A cysteine in a short helix, with a histidine on a neighbouring strand, marks this site on Peptidase P60 from Photobacterium. The binder is a 92-residue helical miniprotein. Every structure and effect on binding here is a computed best guess, and none has been measured.

Target: MFDGVYRSWKGTPYRYGGSSKKGIDCSAFVQVGYSSVYQKILPRTTLELVKKGKQVKRHTAKEGDLVFFRTGRNSRHVGIYLGNSEFLHASQSKGVIISRLDNPYWKRHFWQIRRLDKY

Starting binder: MSRIDKIYEKFKEKLKEYGLKIENVFEVVKEVAKEFGFSEDEIEGGGDIENELEIKKKKTFDEKARALFNIYKDSFEMLEEEEEEEEEEEEQ

The binder lays a loop, Glu44 to Asp48, across the site around the target's Cys26 and His77, with helices on either side. Each design is made from and compared with the best so far, the incumbent.

## Design 1: F26M/Y72W

Binder Phe26 packs on target Gln92 and Ser93, while binder Tyr72 hydrogen-bonds to target Tyr16 and Gln92. Predicted binding is sharply reduced, with no reliable pose. Methionine lacks the ring and tryptophan the hydroxyl, so either could be responsible.

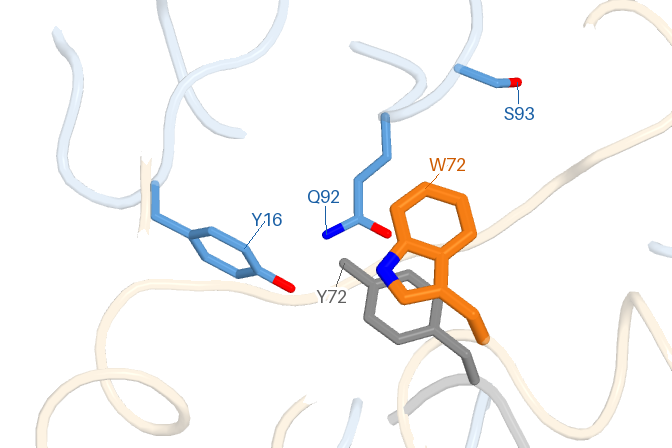
Y72W near target Tyr16, Gln92 and Ser93, with the old side chain gray, the new one orange and target residues blue. The close-ups each come from a single predicted structure, whose polar contacts are dashed; only those that persist from model to model count as bonds in the text.

## Design 2: K73R

Binder Lys73 makes no lasting target contact. Predicted binding is essentially unchanged. Arginine keeps the charge and also finds no partner, so the incumbent stays.

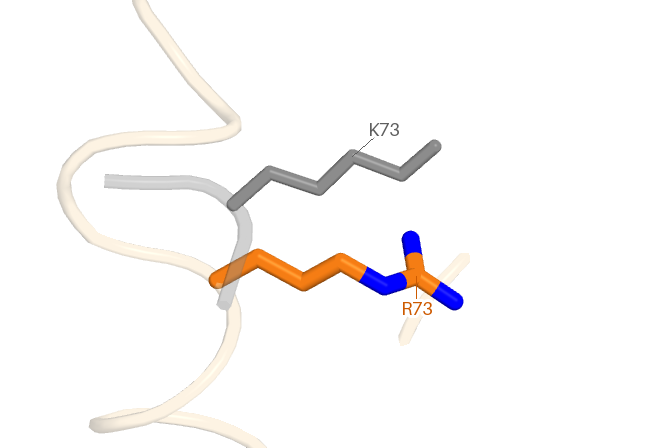
K73R, with no target residue close enough to draw.

## Design 3: I49V/E81A

Binder Ile49 rests on target Gly17 and Arg44 and bonds through its backbone to Asp25. Binder Glu81 forms a salt bridge with target Arg108. Predicted binding holds level, and neither change is kept. Valine preserves isoleucine's contacts, while alanine gives up a salt bridge that appears dispensable.

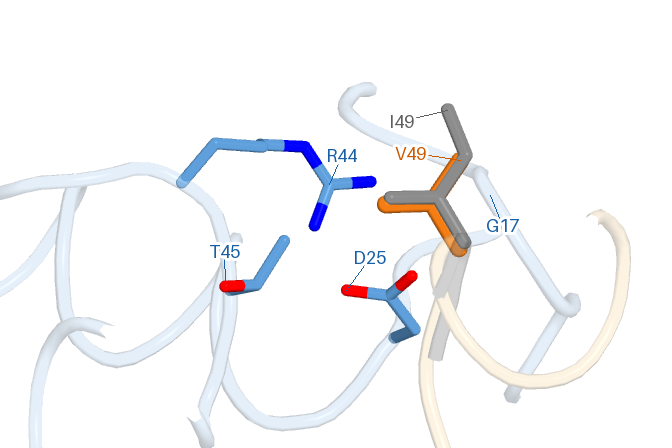
I49V beside target Gly17, Asp25, Arg44 and Thr45.

## Design 4: D48N/S75R

Binder Asp48 hydrogen-bonds to target Ser27 and Thr46, and binder Ser75 grazes target Tyr105. This design is predicted to bind worse, and its placement is uncertain. The lost charge may weaken those bonds, or arginine may crowd the interface.

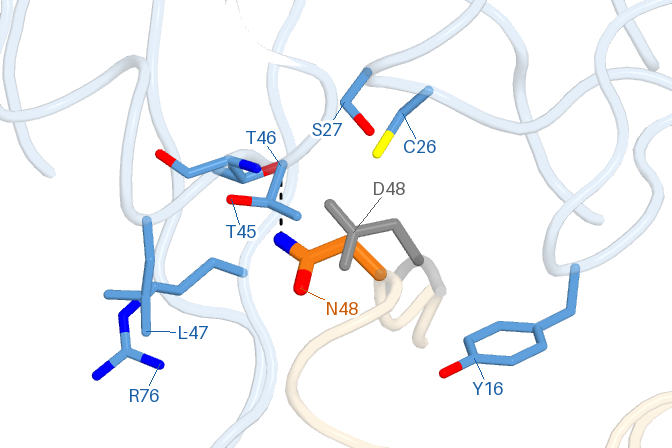
D48N among target Cys26, Ser27, Thr46 and Arg76.

## Design 5: E23N/I49R

Binder Glu23 has no stable partner, and binder Ile49 lies against target Gly17 and Arg44. Predicted binding is improved, making this the incumbent. Asn23 packs on target Arg15 and Tyr16 and hydrogen-bonds to the Tyr16 backbone. Arg49 keeps the old contacts despite the like charge of target Arg44. Asparagine's new contacts are a plausible cause, though the changes arrive together.

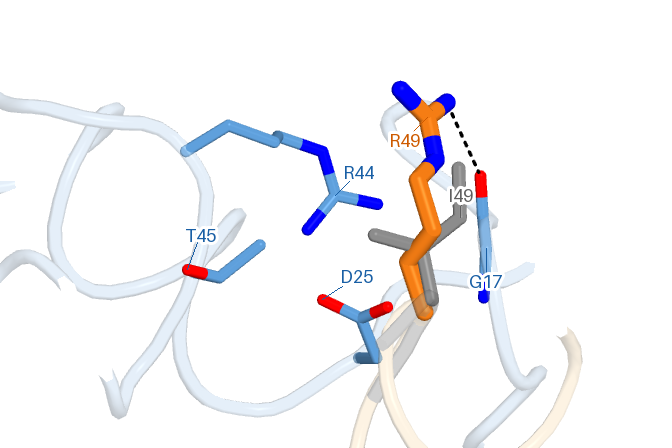
I49R beside target Gly17, Asp25, Arg44 and Thr45.

## Design 6: D41Q/G47K

Binder Asp41 brushes target Lys94. The backbone of binder Gly47 hydrogen-bonds to target Tyr14, Ser75 and Arg76. The pair is expected to hurt badly, and no dependable pose emerges. A loop held so close probably has little room for lysine, although D41Q may contribute.

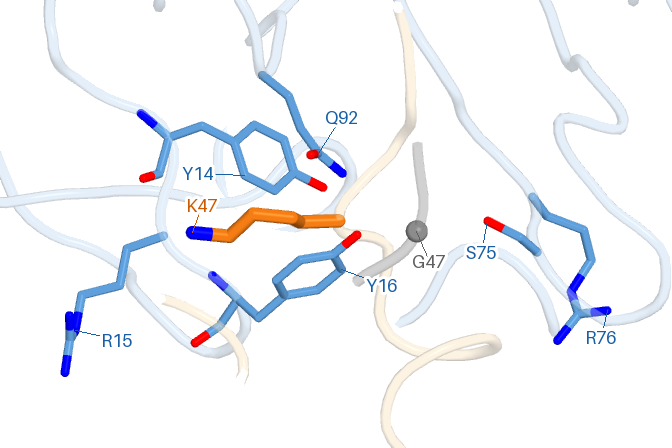
G47K laid onto the earlier pose, near target Tyr14, Ser75 and Arg76.

## Design 7: N23D

Binder Asn23 touches target Arg15 and Tyr16, including the latter's backbone. Predicted binding is reduced. Aspartate forms a salt bridge with Arg15 but loses the Tyr16 contacts. Unlike asparagine, neither it nor the original glutamate can normally donate a side-chain hydrogen bond, which may explain the preference.

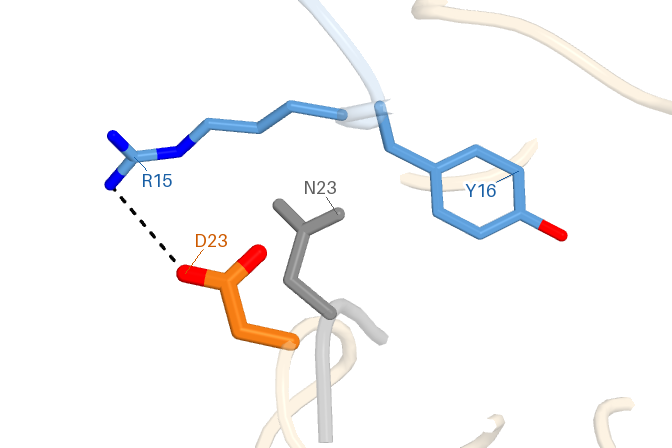
N23D beside target Arg15 and Tyr16.

## Design 8: F26E/I71L

Binder Phe26 covers target Gln92 and Ser93, and binder Ile71 skims several target residues, including Tyr16. The design is predicted to bind far worse and has no trustworthy pose. Trading a ring for a charge could disrupt packing, but so could leucine's different branching.

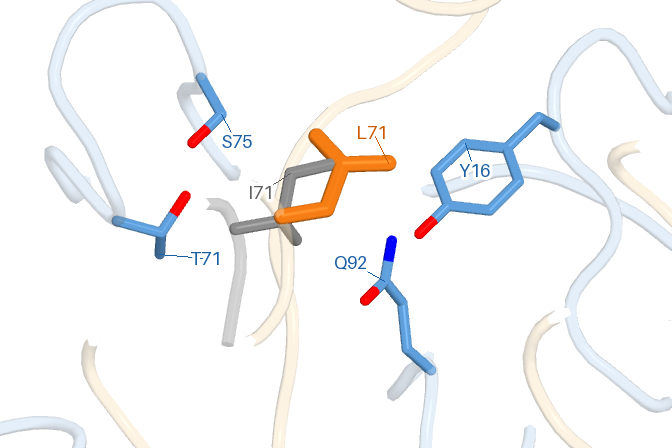
I71L near target Tyr16, Thr71, Ser75 and Gln92.

## Design 9: D41Q/R49H

Binder Asp41 lies just within reach of target Lys94, while binder Arg49 packs on target Gly17 and Arg44. Predicted binding is greatly reduced. Gln41 stays marginal, and His49 retains only the backbone bond to target Asp25. Its ring may fit less well than the aliphatic carbons of isoleucine, valine or arginine, though D41Q again confounds the result.

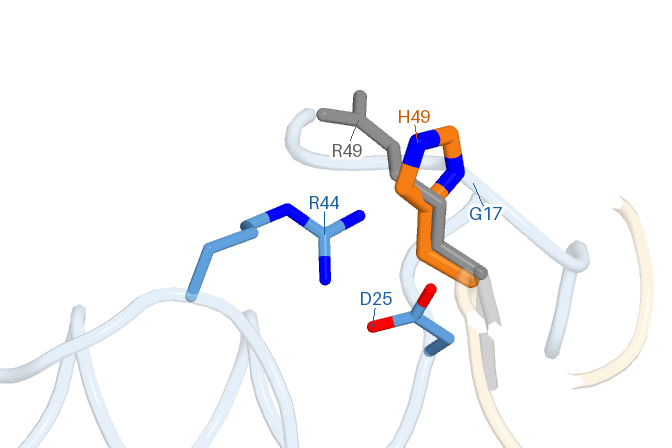
R49H near target Gly17, Asp25 and Arg44.

## Design 10: G45Y/Y72T

Binder Gly45 sits lightly against target His77, Gln92 and Tyr105, among others. Binder Tyr72 bonds to and packs on target Gln92. These changes are expected to hurt severely, and the pose becomes unreliable. Tyrosine may overfill the space by the loop, and threonine is probably too short to reach Gln92.

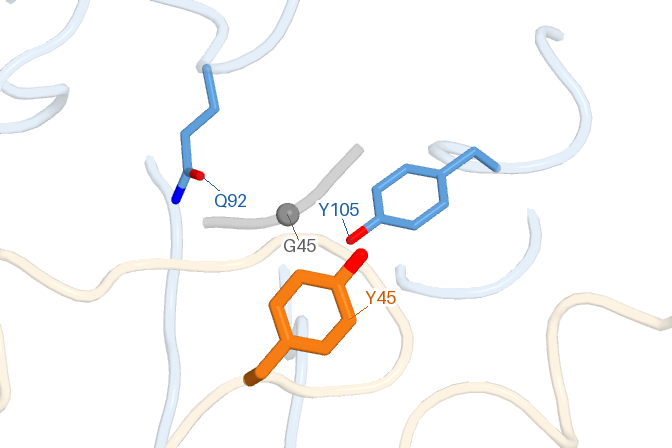
G45Y laid onto the earlier pose, near target Gln92 and Tyr105.

## Design 11: D48S

Binder Asp48 packs on target Asp25 and hydrogen-bonds to Ser27 and to both side chain and backbone of Thr46. Predicted binding falls steeply, leaving no convincing pose. This lone change suggests that the pocket needs the carboxylate's reach and charge, consistent with the earlier asparagine design.

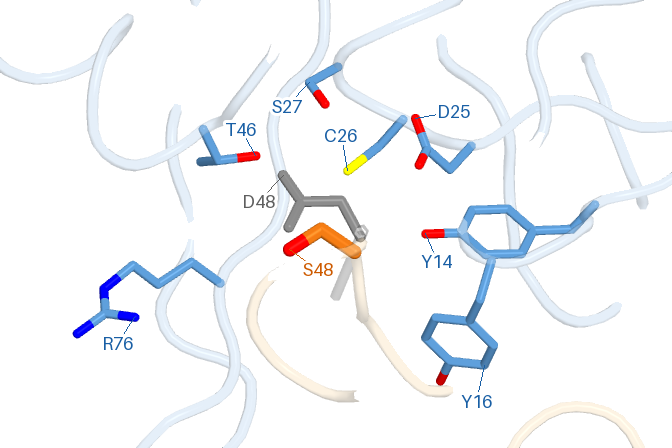
D48S among target Asp25, Cys26, Ser27 and Thr46.

## Design 12: E52V

Binder Glu52 only grazes target Tyr16 and Gly17. The design is predicted to bind better and becomes the incumbent. Valine packs on Tyr16, whose ring probably suits a compact hydrophobic neighbour better than a flexible acid.

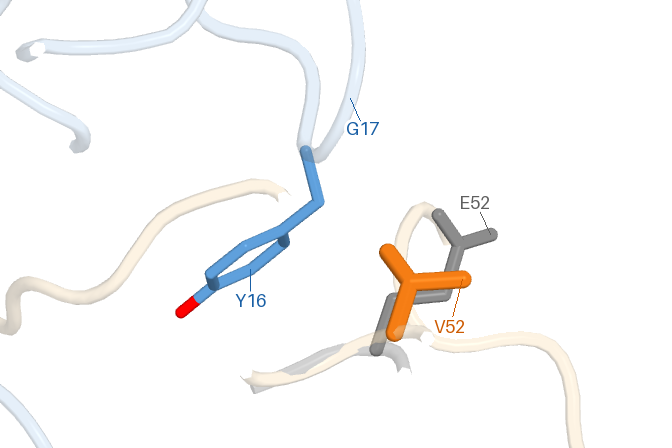
E52V beside target Tyr16 and Gly17.

## Design 13: F26S/E54Q

Binder Phe26 leans on target Gln92 and Ser93, and binder Glu54 brushes target Asn74. Predicted binding is reduced. Ser26 scarcely reaches Gln92, and Gln54 remains peripheral. Lost ring packing fits all the Phe26 replacements, although each comes with a second change.

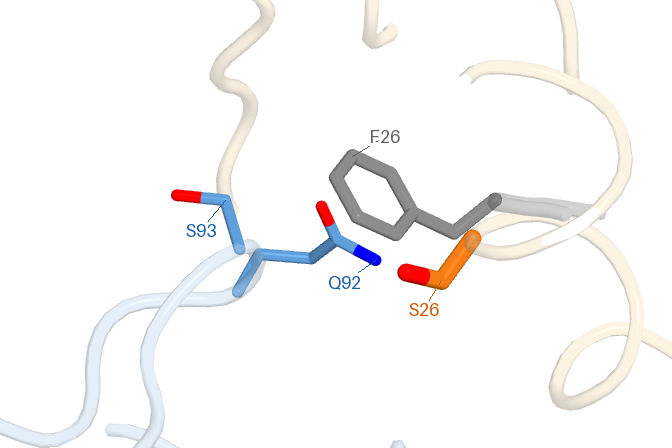
F26S near target Gln92 and Ser93.

## Design 14: V29A/N51Q

Binder Val29 has no steady hold on the target. Binder Asn51 packs on target Tyr16 and bonds to the backbone of target Asn74. The pair is expected to help, and both changes carry forward. Gln51 packs on target Tyr16 and Ser75, while Ala29 stays clear. Glutamine's extra length may fill the gap better, or alanine may act through the binder's fold.

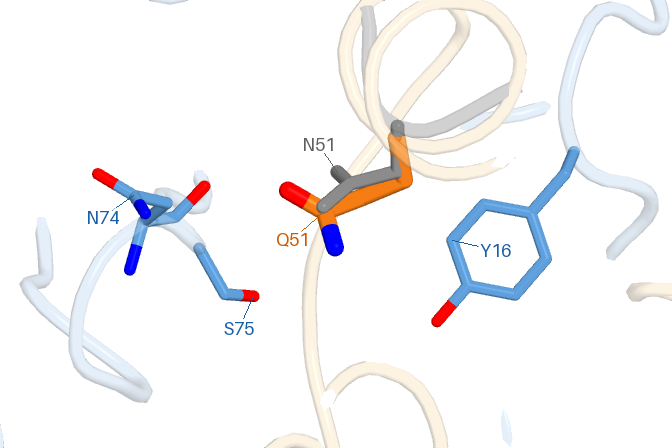
N51Q among target Tyr16, Asn74 and Ser75.

## Design 15: V25S/D74N

Binder Val25 makes no regular target contact, and binder Asp74 packs on and hydrogen-bonds to target His109. Predicted binding is improved, giving a new incumbent. The binder's Asn74 keeps His109 and adds a bond to the target's Thr71 backbone, while Ser25 has no partner. Binder Ile71 now packs on target Tyr16, though some contacts with target Gln92 fade. The amide's ability to donate a hydrogen bond may contribute.

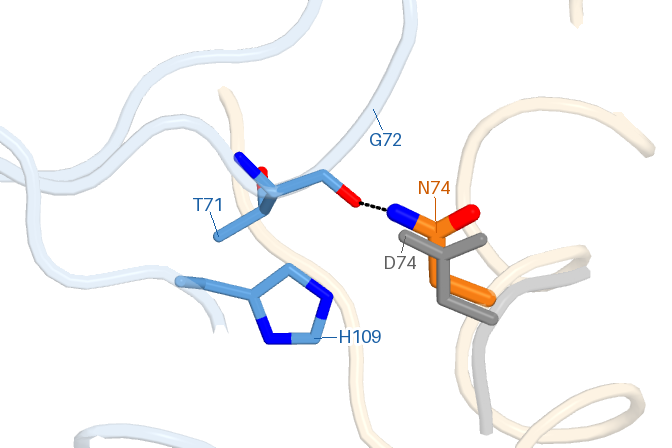
D74N beside target Thr71, Gly72 and His109.

## Design 16: E44L/E81V

Binder Glu44 hydrogen-bonds to target Gln92 and Ser93 and packs on Tyr105 and Trp106. Binder Glu81 pairs with target Arg108. The design is predicted to bind much worse. Leucine still packs on the aromatics but loses the hydrogen bonds, and the loop's backbone contacts shift. Valine drops the salt bridge, but that loss was tolerated with alanine, making E44L the likelier cause.

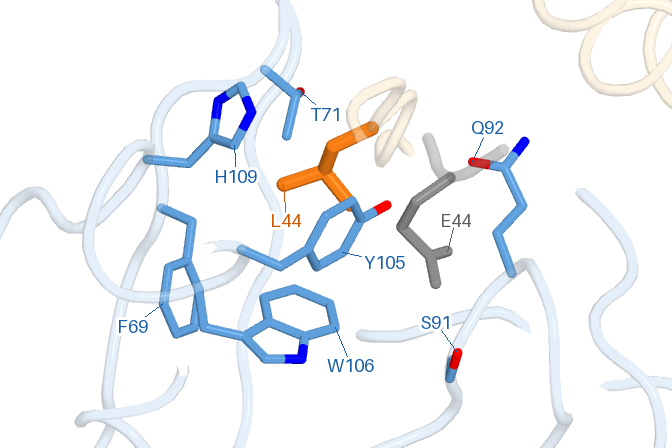
E44L among target Ser91, Gln92, Tyr105 and Trp106.

## Design 17: I22Q/E54D

Binder Ile22 packs on target Tyr16, and binder Glu54 now hydrogen-bonds to target Asn74. Predicted binding is heavily reduced. Both replacements keep those contacts, so the contacts don't explain the drop. Polar glutamine may simply suit the ring less well.

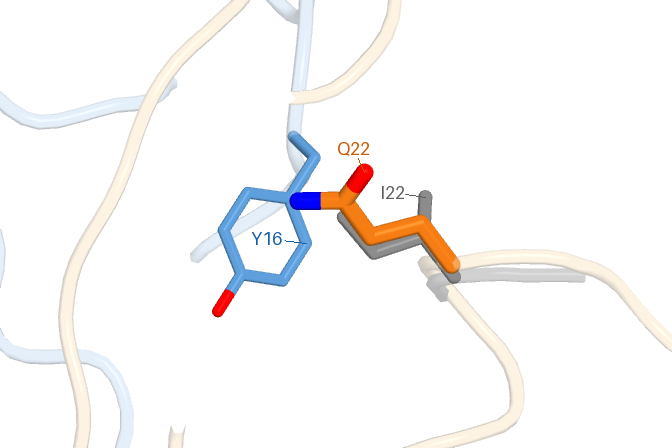
I22Q beside target Tyr16.

## What the target wants

Design 15 is the overall best. It carries E23N/V25S/V29A/I49R/N51Q/E52V/D74N, has a confidently modelled interface and is predicted to bind far better than the start.

Final binder: MSRIDKIYEKFKEKLKEYGLKINNSFEVAKEVAKEFGFSEDEIEGGGDREQVLEIKKKKTFDEKARALFNIYKNSFEMLEEEEEEEEEEEEQ

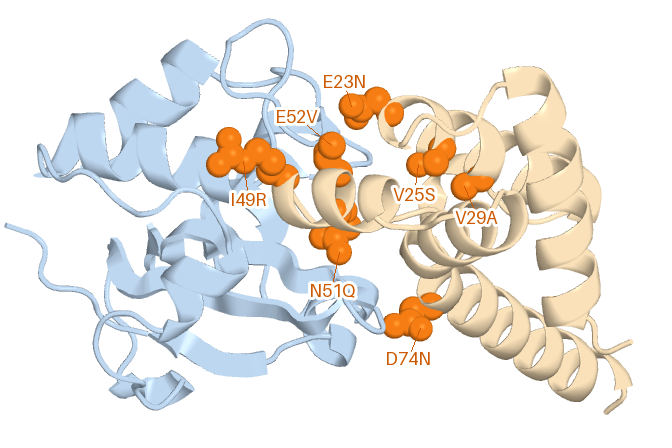
The final complex, with the target pale blue, the binder pale orange and side chains that differ from the start as orange spheres.

The predictions favor a glycine-rich binder loop at positions 45 to 47, flanked by acids: Glu44 reaching target Gln92 and Ser93, and Asp48 reaching target Ser27 and Thr46. Around target Tyr16, they favor hydrophobic binder residues at 22, 52 and 71 and amides at 23 and 51. They also favor binder Phe26 and Tyr72 against target Gln92, aliphatic packing at binder position 49, and an amide at 74 facing target Thr71 and His109.

Single changes support Asn23, Asp48 and Val52, while the other preferences rest on paired changes. The predictions argue against bulky side chains in place of the loop glycines, removing either flanking acid, or giving up the Tyr16 contacts at position 23 for a salt bridge.